Mutating an antibody Fv against a plant ubiquitin-like domain

The target is a ubiquitin-like domain-containing protein from a flowering plant (Mesangiospermae), and the sequence used here may be just one domain of it.

Target sequence: MKVTVVSRSGRELVKGGLELNDSASVADLQEAIYKRTKKFYPSRQRLTLPLPPGSKDRPIVLNYKKSLKDYCDGNSDNITVVFKDLGPQVSYARFFSGSTWVL

Starting Fv: VH: EVQLQESGPSLVKPSQTLSLTCSVTGDSIASGAWSWIRKFPGNKLEYMGYINFDGRTYYHPSLKSRISITRDTSKNQHYLQLSSVTTEDTATYYCANEDFDYWGEGTLVTVSA VL: DIVLTQSPATLSVTPGDSVSLSCRASQSVDKELHWYQQKSHESPRLLIKYASTRLSGIPSRFSGSGSGTDFTLSINSVETEDFGMYFCQQDLSYPYTFGGGTKLEIK

This is the structural model for those sequences.
Amino acid sequence: MKVTVVSRSGRELVKGGLELNDSASVADLQEAIYKRTKKFYPSRQRLTLPLPPGSKDRPIVLNYKKSLKDYCDGNSDNITVVFKDLGPQVSYARFFSGSTWVL
Amino acid sequence: EVQLQESGPSLVKPSQTLSLTCSVTGDSIASGAWSWIRKFPGNKLEYMGYINFDGRTYYHPSLKSRISITRDTSKNQHYLQLSSVTTEDTATYYCANEDFDYWGEGTLVTVSA
Amino acid sequence: DIVLTQSPATLSVTPGDSVSLSCRASQSVDKELHWYQQKSHESPRLLIKYASTRLSGIPSRFSGSGSGTDFTLSINSVETEDFGMYFCQQDLSYPYTFGGGTKLEIK
């Protein structure tokens, strides 16, 4: 499956997108973003589904434990996600075990 | 319509903790990131930090040892705490939403003995 | 930190004049640069986001241009309500930073 990663301004964060297995998780996407950017480790990332221009809806936040296909249309092998850099974090990785973040 | 309002003391003594509340109406703080910005005398603006809806925070490096940003989603409020204040912390304090298209009215906090 | 340098510091004009305000970044901010107006005793008002996108309700006499390091806010035919402070701000890189401002004042 192909994942297009854009900033909130619409600019591609990763040129040409990312190719991932159809079974890939959001966590796998976060690692792929880190590998390609060398900067944005998973805990710096907030990933959401895009909204139509002018929408007042709350964006759907991608859960790192879920499959990317949980967020796809049924017949699509492509997904676009919106990236926000959350800045430096205490831990490089996101792992929810109770109330702590783990690398 | 989204509205933000800062509240807290307008006068704080040096070495004390400055504590402010941002009350949000017309939107939920259960999504997005919510920011604090201050404006010093002389029109200098400083981005202080934010809290994301999931509790992740960012703090300006010059403030990181003294700042705490927290939230209470049941009250739809965000909080700023700045410890060990000096007269250099005298400023107008604003809260803002993630896209910075909604700001509070601002509250002047004076640090004076 | 990314330093935003605004020029001129003060711009004195007569209503009806057209003006350009400059913001120069110390390193590329791509299009992640935003313009605010702040009048006395008011909160900052976002005018332009992402260098050139005017917010709803902002008069068409305001326009923004540029990318990378060199940005311009243009005001065609300045009106009396336009006088005040103008700030640029970048949110590409932490810490987010503001320019020092340009004061637009009546001649």

The site includes strand residues Gln45, Arg46, Thr48, Lys84 and Asp85 and a helical turn from Pro42 to Arg44. Loops contribute Ser7 to Ser9, Arg11, Lys39, Arg58, Pro59, Val61, Leu86 to Gln89, and Trp101. Antibody residues are labelled heavy-chain or light-chain and numbered sequentially along each chain, without an antibody numbering scheme.

Every structure and binding outcome here comes from computation, and none has been measured. Each design is built on, and compared with, the best one so far, called the parent.

1. Light-chain Y94L reads as a large loss for predicted binding. In the parent, this CDR-L3 tyrosine lies against target Asp85, Leu86 and Gly87 and hydrogen-bonds to the Asp85 backbone. With leucine, the complex can no longer be modelled reliably. Leucine is hydrophobic but has neither a flat ring nor a polar group, and either omission could matter. The starting Fv remains the parent.

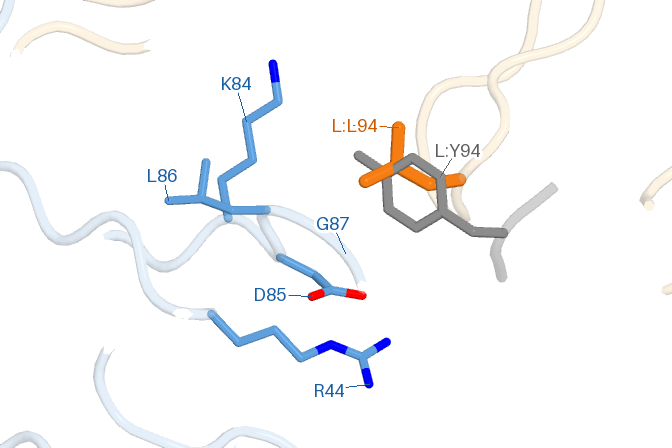
Light-chain Y94L near target Lys84 to Gly87, with the old side chain in gray, the new one in orange and target residues in blue. Only one of the repeated predictions is pictured each time, with dashes for its possible hydrogen bonds; only those that persist from model to model count as bonds in the text.

2. Heavy-chain N52I and D54K together raise a flag for a large predicted affinity loss. In the parent's CDR-H2, Asn52 hydrogen-bonds to target Arg46 and touches Leu86, while Asp54 forms a salt bridge with target Arg94. The double mutant has no dependable binding mode. Isoleucine cannot make the hydrogen bond, and lysine would put a positive charge near an arginine. Either could be responsible, and both are dropped.

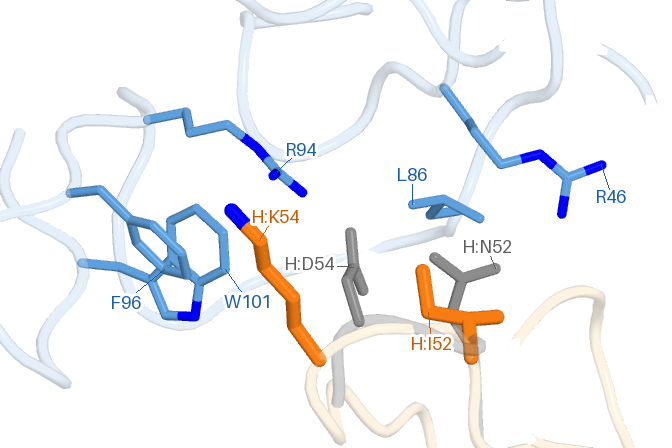
Heavy-chain N52I and D54K, shown with target Arg46, Leu86 and Arg94.

3. Predicted affinity following heavy-chain R56Q turns out much lower. Arg56 in CDR-H2 hydrogen-bonds to the backbone of target Ser43 and Gln45 and rests against Leu86, Arg94 and Trp101. Glutamine would remove the charge clash with Arg94, yet the model finds no convincing placement for the mutant. Arginine's reach and its several hydrogen-bond donors probably outweigh that repulsion, so it stays.

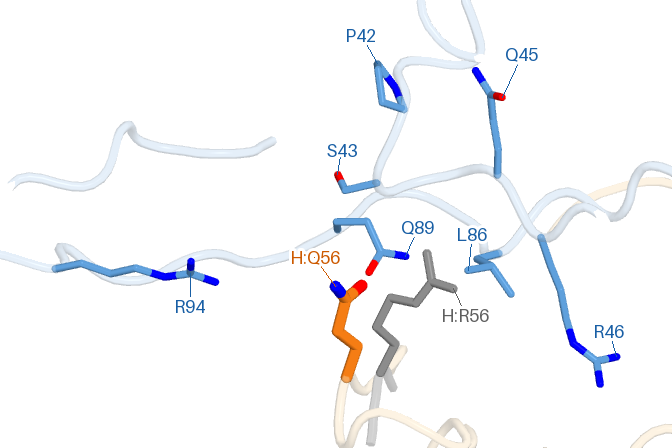
Heavy-chain R56Q, shown with target Ser43, Gln45, Leu86 and Arg94.

4. Introduce light-chain S93D and you get an improvement in predicted binding. The CDR-L3 serine has no lasting contact with the target, whereas aspartate forms salt bridges with target Lys39 and Arg44. It also sits near the like-charged target Asp85, but the attraction appears to prevail. An idle position facing basic residues can be a useful place for an acid. This design becomes the parent.

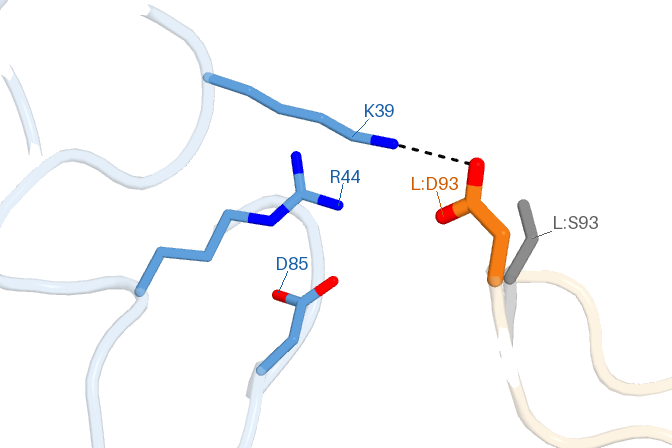
Light-chain S93D, shown with target Lys39, Arg44 and Asp85.

5. For light-chain Y50W with Y94L, the prediction is a steep decline from the parent. Tyr50 in CDR-L2 lies against target Ser9, and Tyr94 holds the Asp85 to Gly87 stretch. No trustworthy complex emerges once both are replaced. Y94L alone was enough to do this in design 1, so the result says little about tryptophan at light-chain 50. Neither mutation is kept.

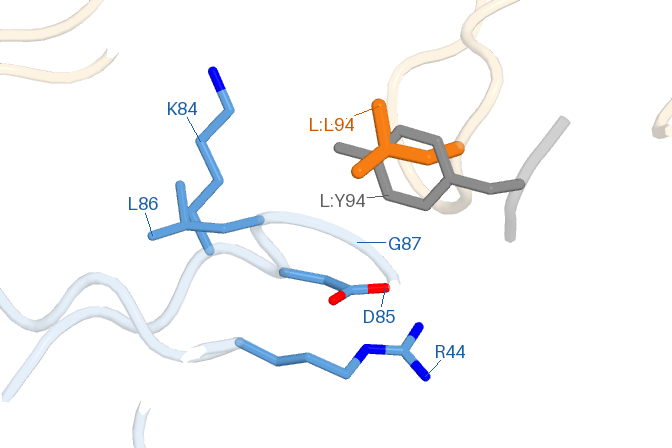
The light-chain Y94L mutation of this design, shown with target Lys84 to Gly87.

6. When you put light-chain Y94L alone into the current parent, predicted affinity falls sharply. The tyrosine's backbone hydrogen bond and its packing along target Asp85 to Gly87 again give way to an uncertain binding mode. The salt bridges gained by neighbouring light-chain Asp93 evidently cannot compensate, and the parent stands.

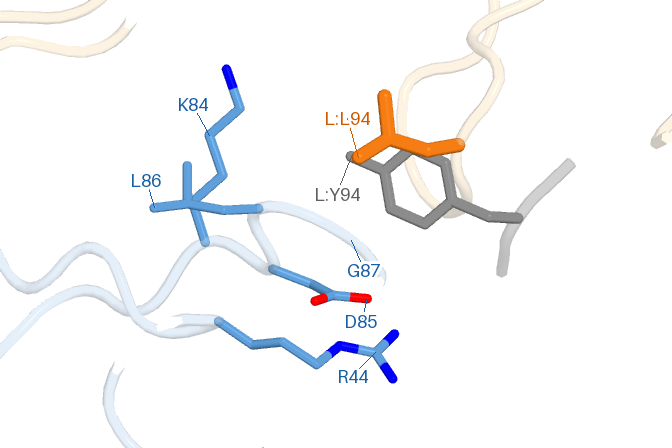
Light-chain Y94L, shown with target Arg44, Asp85, Leu86 and Gly87.

7. Light-chain Y94F comes out as a large loss for modelled binding. Phenylalanine keeps the ring that lies along target Asp85 to Gly87 and removes only the hydroxyl, yet the Fv cannot be placed with confidence. This points to the hydrogen bond with the Asp85 backbone as the feature that both leucine and phenylalanine lack. Tyrosine is retained.

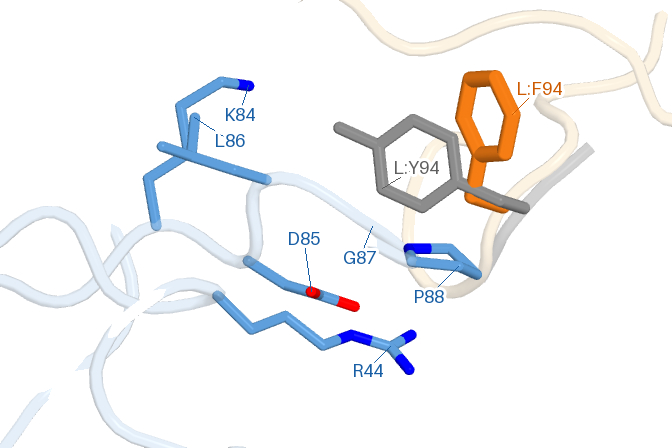
Light-chain Y94F, shown with target Asp85, Leu86, Gly87 and Pro88.

8. Heavy-chain Y50N earns a flag for a predicted affinity gain. Tyr50 in CDR-H2 touches target Leu86 and hydrogen-bonds to its backbone, while asparagine makes no persistent target contact. The contacts therefore do not explain the gain. A smaller residue may give nearby side chains room to settle, but that is conjecture. The design becomes the new parent.

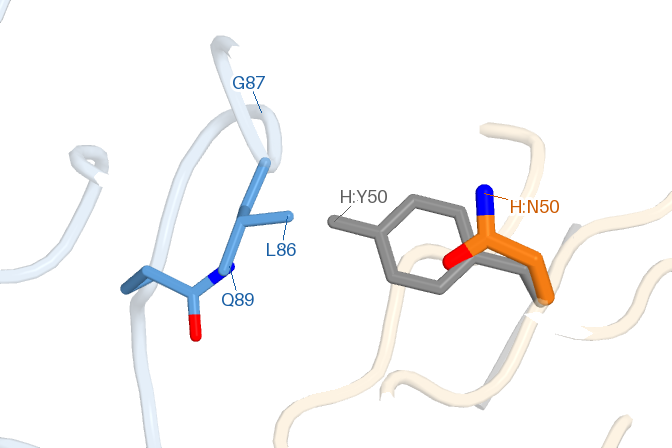
Heavy-chain Y50N, shown with target Leu86, Gly87 and Gln89.

9. With heavy-chain S31W and D99Y, predicted affinity turns out higher. Ser31 in CDR-H1 touches only target Arg58, whereas tryptophan spreads across Arg46, Thr48, Arg58, Pro59 and Val61. A broad ring suits a surface made of nonpolar groups and arginine side chains. In CDR-H3, Asp99 gives up its salt bridge to target Arg8, which the new tyrosine only grazes.

Light-chain Asp91 now pairs with Arg8, and heavy-chain Glu98 loses its packing against target Arg8 and Lys84 and its salt bridge to Lys84. The tryptophan looks the likelier source of the gain, but this design alone cannot separate the two mutations. Both are carried forward.

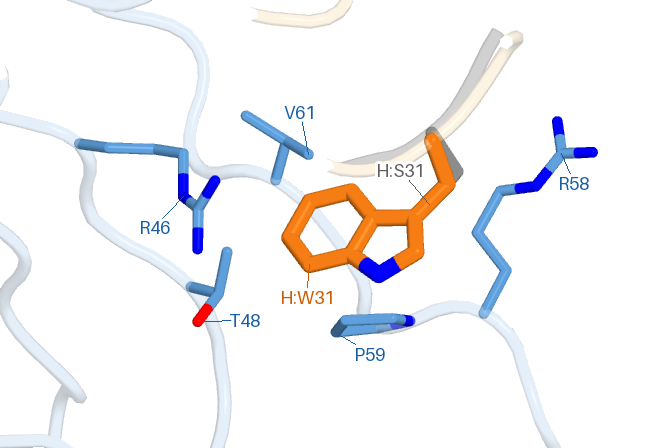
The heavy-chain S31W mutation of this design, shown with target Arg46, Thr48, Arg58, Pro59 and Val61.

10. Introduce heavy-chain T57Y and you get no real shift in predicted binding. This CDR-H2 residue hydrogen-bonds to target Gln89 through its own backbone, and tyrosine does the same. A main-chain contact can survive a change of side chain, and the added ring finds no steady partner. The parent keeps threonine.

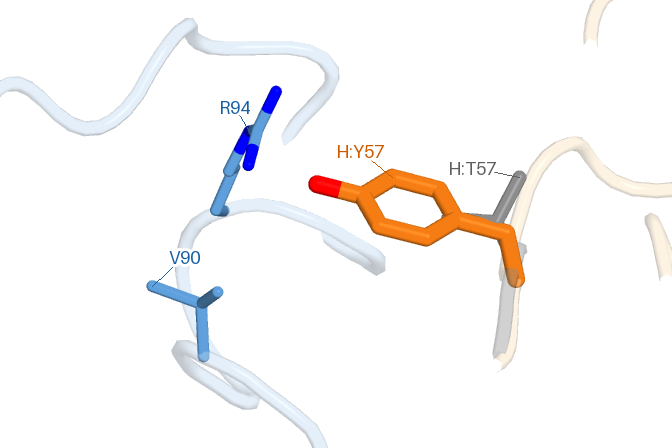
Heavy-chain T57Y, shown with target Val90 and Arg94.

11. Heavy-chain W31E is predicted to fall far below the parent. Glutamate touches target Arg58 and forms a salt bridge with it, but abandons the tryptophan's contacts with Arg46, Thr48, Pro59 and Val61. Elsewhere, heavy-chain Glu98 gains packing with target Lys84, and heavy-chain Tyr99 with Arg8. An ion pair seems a poor trade for covering the whole patch, and Trp31 stays.

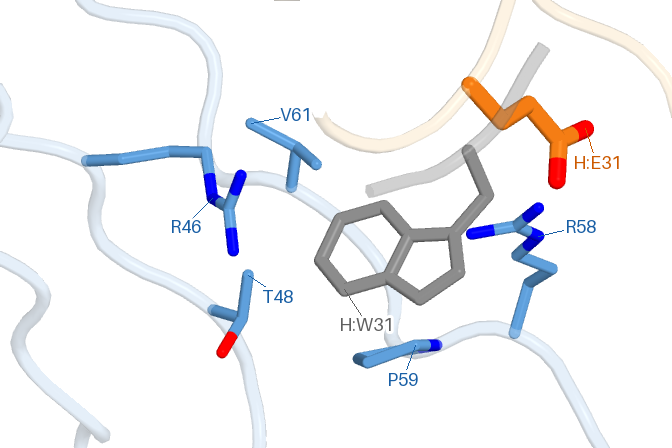
Heavy-chain W31E, shown with target Arg46, Thr48, Arg58, Pro59 and Val61.

12. When you put light-chain E32R into the Fv, computed affinity drops steeply. Glu32 in CDR-L1 hydrogen-bonds to target Ser9, in a loop that also carries Arg8 and Arg11. The arginine mutant yields no credible complex. Reversing the charge probably costs the hydrogen bond and adds repulsion from that basic loop. The mutation is discarded.

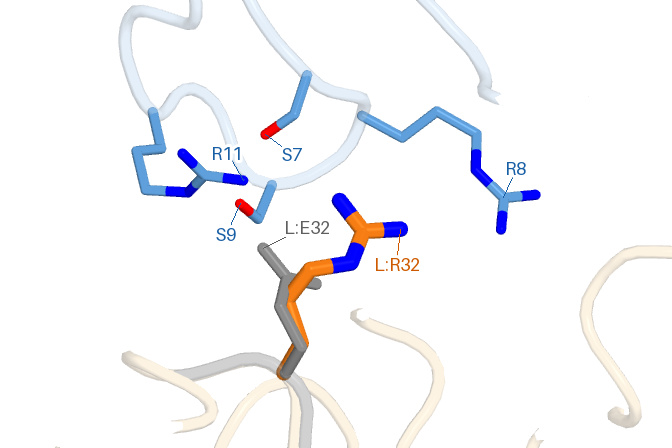
Light-chain E32R, shown with target Ser7, Arg8, Ser9 and Arg11.

13. Light-chain Y50F looks like a non-event for predicted binding. Tyrosine contacts target Ser9, and phenylalanine contacts both Ser9 and Arg8, so the hydroxyl seems dispensable here, unlike at light-chain 94.

The surroundings rearrange without net benefit. Target Arg8 loses its salt bridges to heavy-chain Glu98 and light-chain Asp91, gains packing with heavy-chain Tyr99, and comes near the like-charged light-chain Lys49. Target Lys84 trades a hydrogen bond from light-chain Tyr96 for a salt bridge with heavy-chain Glu98. The parent is unchanged.

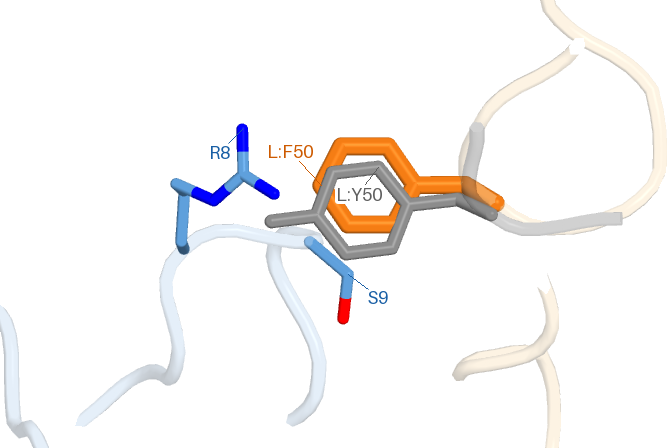
Light-chain Y50F, shown with target Arg8 and Ser9.

14. Heavy-chain W31D is flagged for a large predicted affinity loss. Of the patch that tryptophan covers, aspartate touches only target Arg58, and it does not form the salt bridge that glutamate did. Heavy-chain Glu98 again picks up packing with target Lys84, to little effect. The two acids together suggest that a nearby arginine is not reason enough to add negative charge. Trp31 remains.

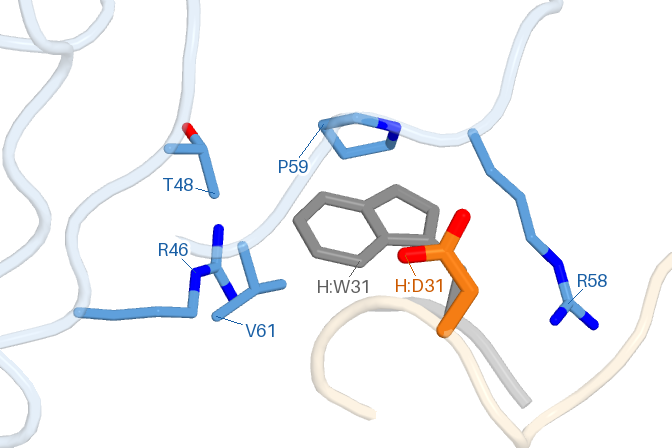
Heavy-chain W31D, shown with target Arg46, Thr48, Arg58, Pro59 and Val61.

15. Modelled affinity following heavy-chain A33G and R56N turns out far lower. Ala33 in CDR-H1 only brushes target Arg46 and Lys84, while Arg56 bonds to the Ser43 and Gln45 backbone and lies against Leu86 and Trp101. The mutant has no well-defined position on the target. Design 3 makes the loss of arginine the main suspect, since asparagine is even shorter than glutamine, but the glycine's effect is not isolated. Both are dropped.

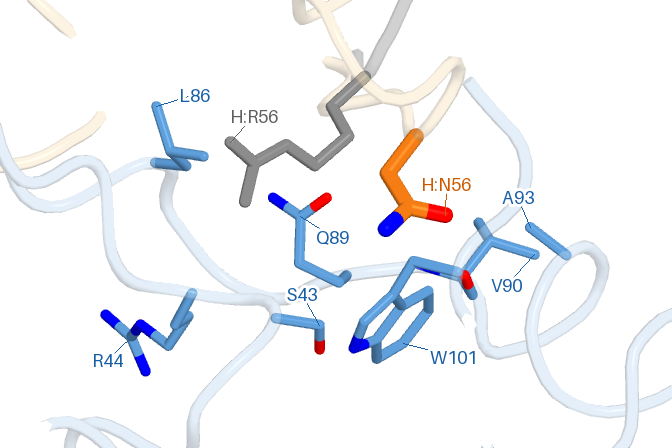
The heavy-chain R56N mutation of this design, shown with target Ser43, Arg44, Leu86 and Trp101.

16. Introduce heavy-chain A30M and predicted binding stays about where it was. Alanine and methionine both make only glancing contact with target Arg58, although heavy-chain Phe53 gains packing with target Arg46. This CDR-H1 position appears to lie at the rim, where a longer side chain finds little to cover. Alanine is kept.

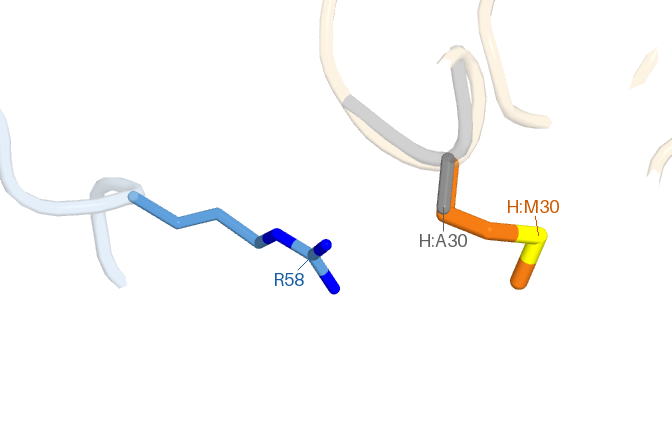
Heavy-chain A30M, shown with target Arg58.

17. For light-chain Y94W, the prediction shows no real departure from the parent. Tryptophan keeps the hydrogen bond to the target Asp85 backbone and the packing against Leu86 and Gly87, though it no longer packs against Asp85. Heavy-chain Glu98 gains a salt bridge with target Lys84, while light-chain Asp91 loses its bridge to Arg8 and light-chain Tyr96 its hydrogen bond to Lys84.

The indole NH can donate a hydrogen bond much as a tyrosine hydroxyl does, which plausibly explains why tryptophan is tolerated where leucine and phenylalanine are not. With nothing gained, Tyr94 stays.

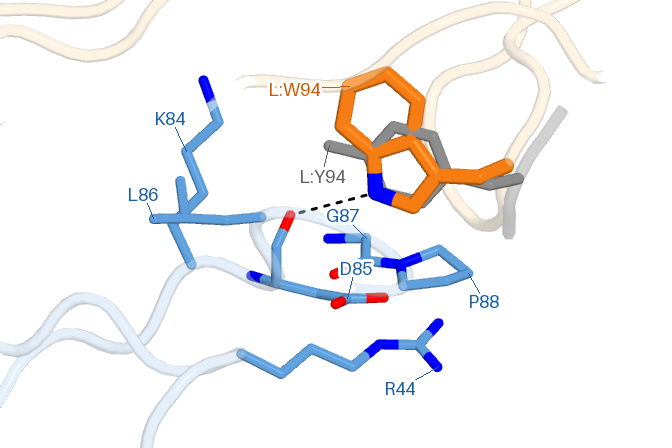
Light-chain Y94W, shown with target Lys84 to Pro88.

18. When you put heavy-chain W31S into the parent, predicted affinity falls. Serine retreats to target Arg58 alone, and added packing of heavy-chain Glu98 with Lys84 and Tyr99 with Arg8 does not make up the difference. Because Tyr99 is still present, this reversion isolates the tryptophan and supports its share in the gain of design 9. The loss is milder than with either acid, which the contacts do not explain, although a charge may be costly beside Pro59 and Val61. The parent is retained.

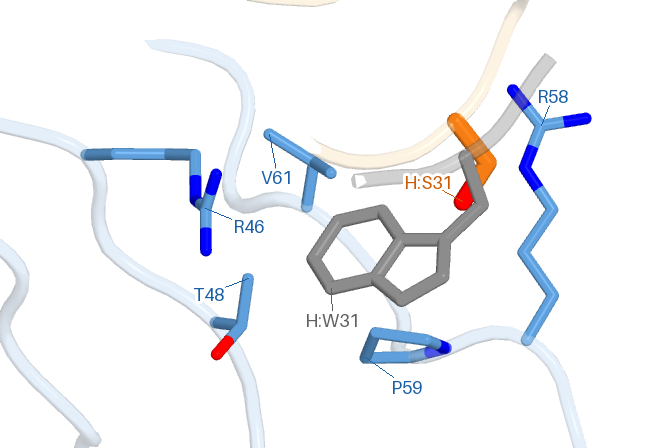
Heavy-chain W31S, shown with target Arg46, Thr48, Arg58, Pro59 and Val61.

The best design overall is design 9, which carries heavy-chain S31W, Y50N and D99Y and light-chain S93D. It is predicted to bind far better than the starting Fv, and its interface is modelled with confidence.

Final Fv: VH: EVQLQESGPSLVKPSQTLSLTCSVTGDSIAWGAWSWIRKFPGNKLEYMGNINFDGRTYYHPSLKSRISITRDTSKNQHYLQLSSVTTEDTATYYCANEYFDYWGEGTLVTVSA VL: DIVLTQSPATLSVTPGDSVSLSCRASQSVDKELHWYQQKSHESPRLLIKYASTRLSGIPSRFSGSGSGTDFTLSINSVETEDFGMYFCQQDLDYPYTFGGGTKLEIK

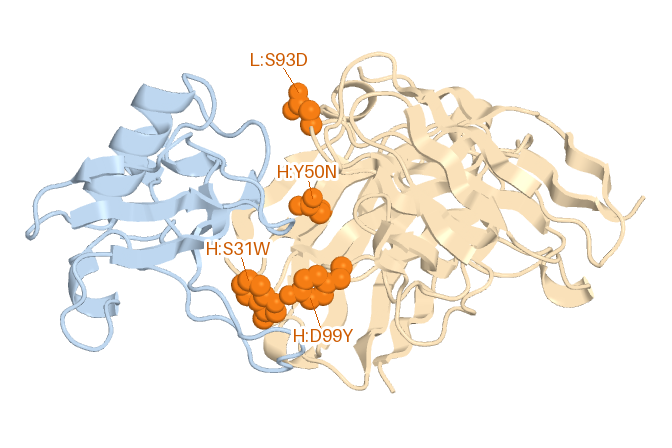
The final complex, with the target in pale blue, the Fv in pale orange and the side chains that differ from the start as orange spheres.

Against this target, the predictions favor a large aromatic side chain, tryptophan, at heavy-chain 31 to cover the patch from Arg46 and Thr48 to Arg58, Pro59 and Val61. They favor arginine at heavy-chain 56 to reach the target's Ser43 and Gln45 backbone. At light-chain 94 they call for an aromatic hydrogen-bond donor, tyrosine or tryptophan, facing the Asp85 backbone.

Acids suit the basic parts of the site. Light-chain Asp93 pairs with target Lys39 in the final model, and light-chain Glu32 holds Ser9. Light-chain Asp30 and Asp91 and heavy-chain Glu98 engage target Arg11, Arg8 and Arg46, though these three are never mutated. Asparagine is preferred to tyrosine at heavy-chain 50 for reasons that remain unclear, while the mutations at heavy-chain 30 and 57 and light-chain Y50F change little.

The predictions argue against small or acidic residues at heavy-chain 31, shorter amides at heavy-chain 56, and leucine or phenylalanine at light-chain 94. They also disfavor arginine at light-chain 32 and the combination of heavy-chain N52I and D54K.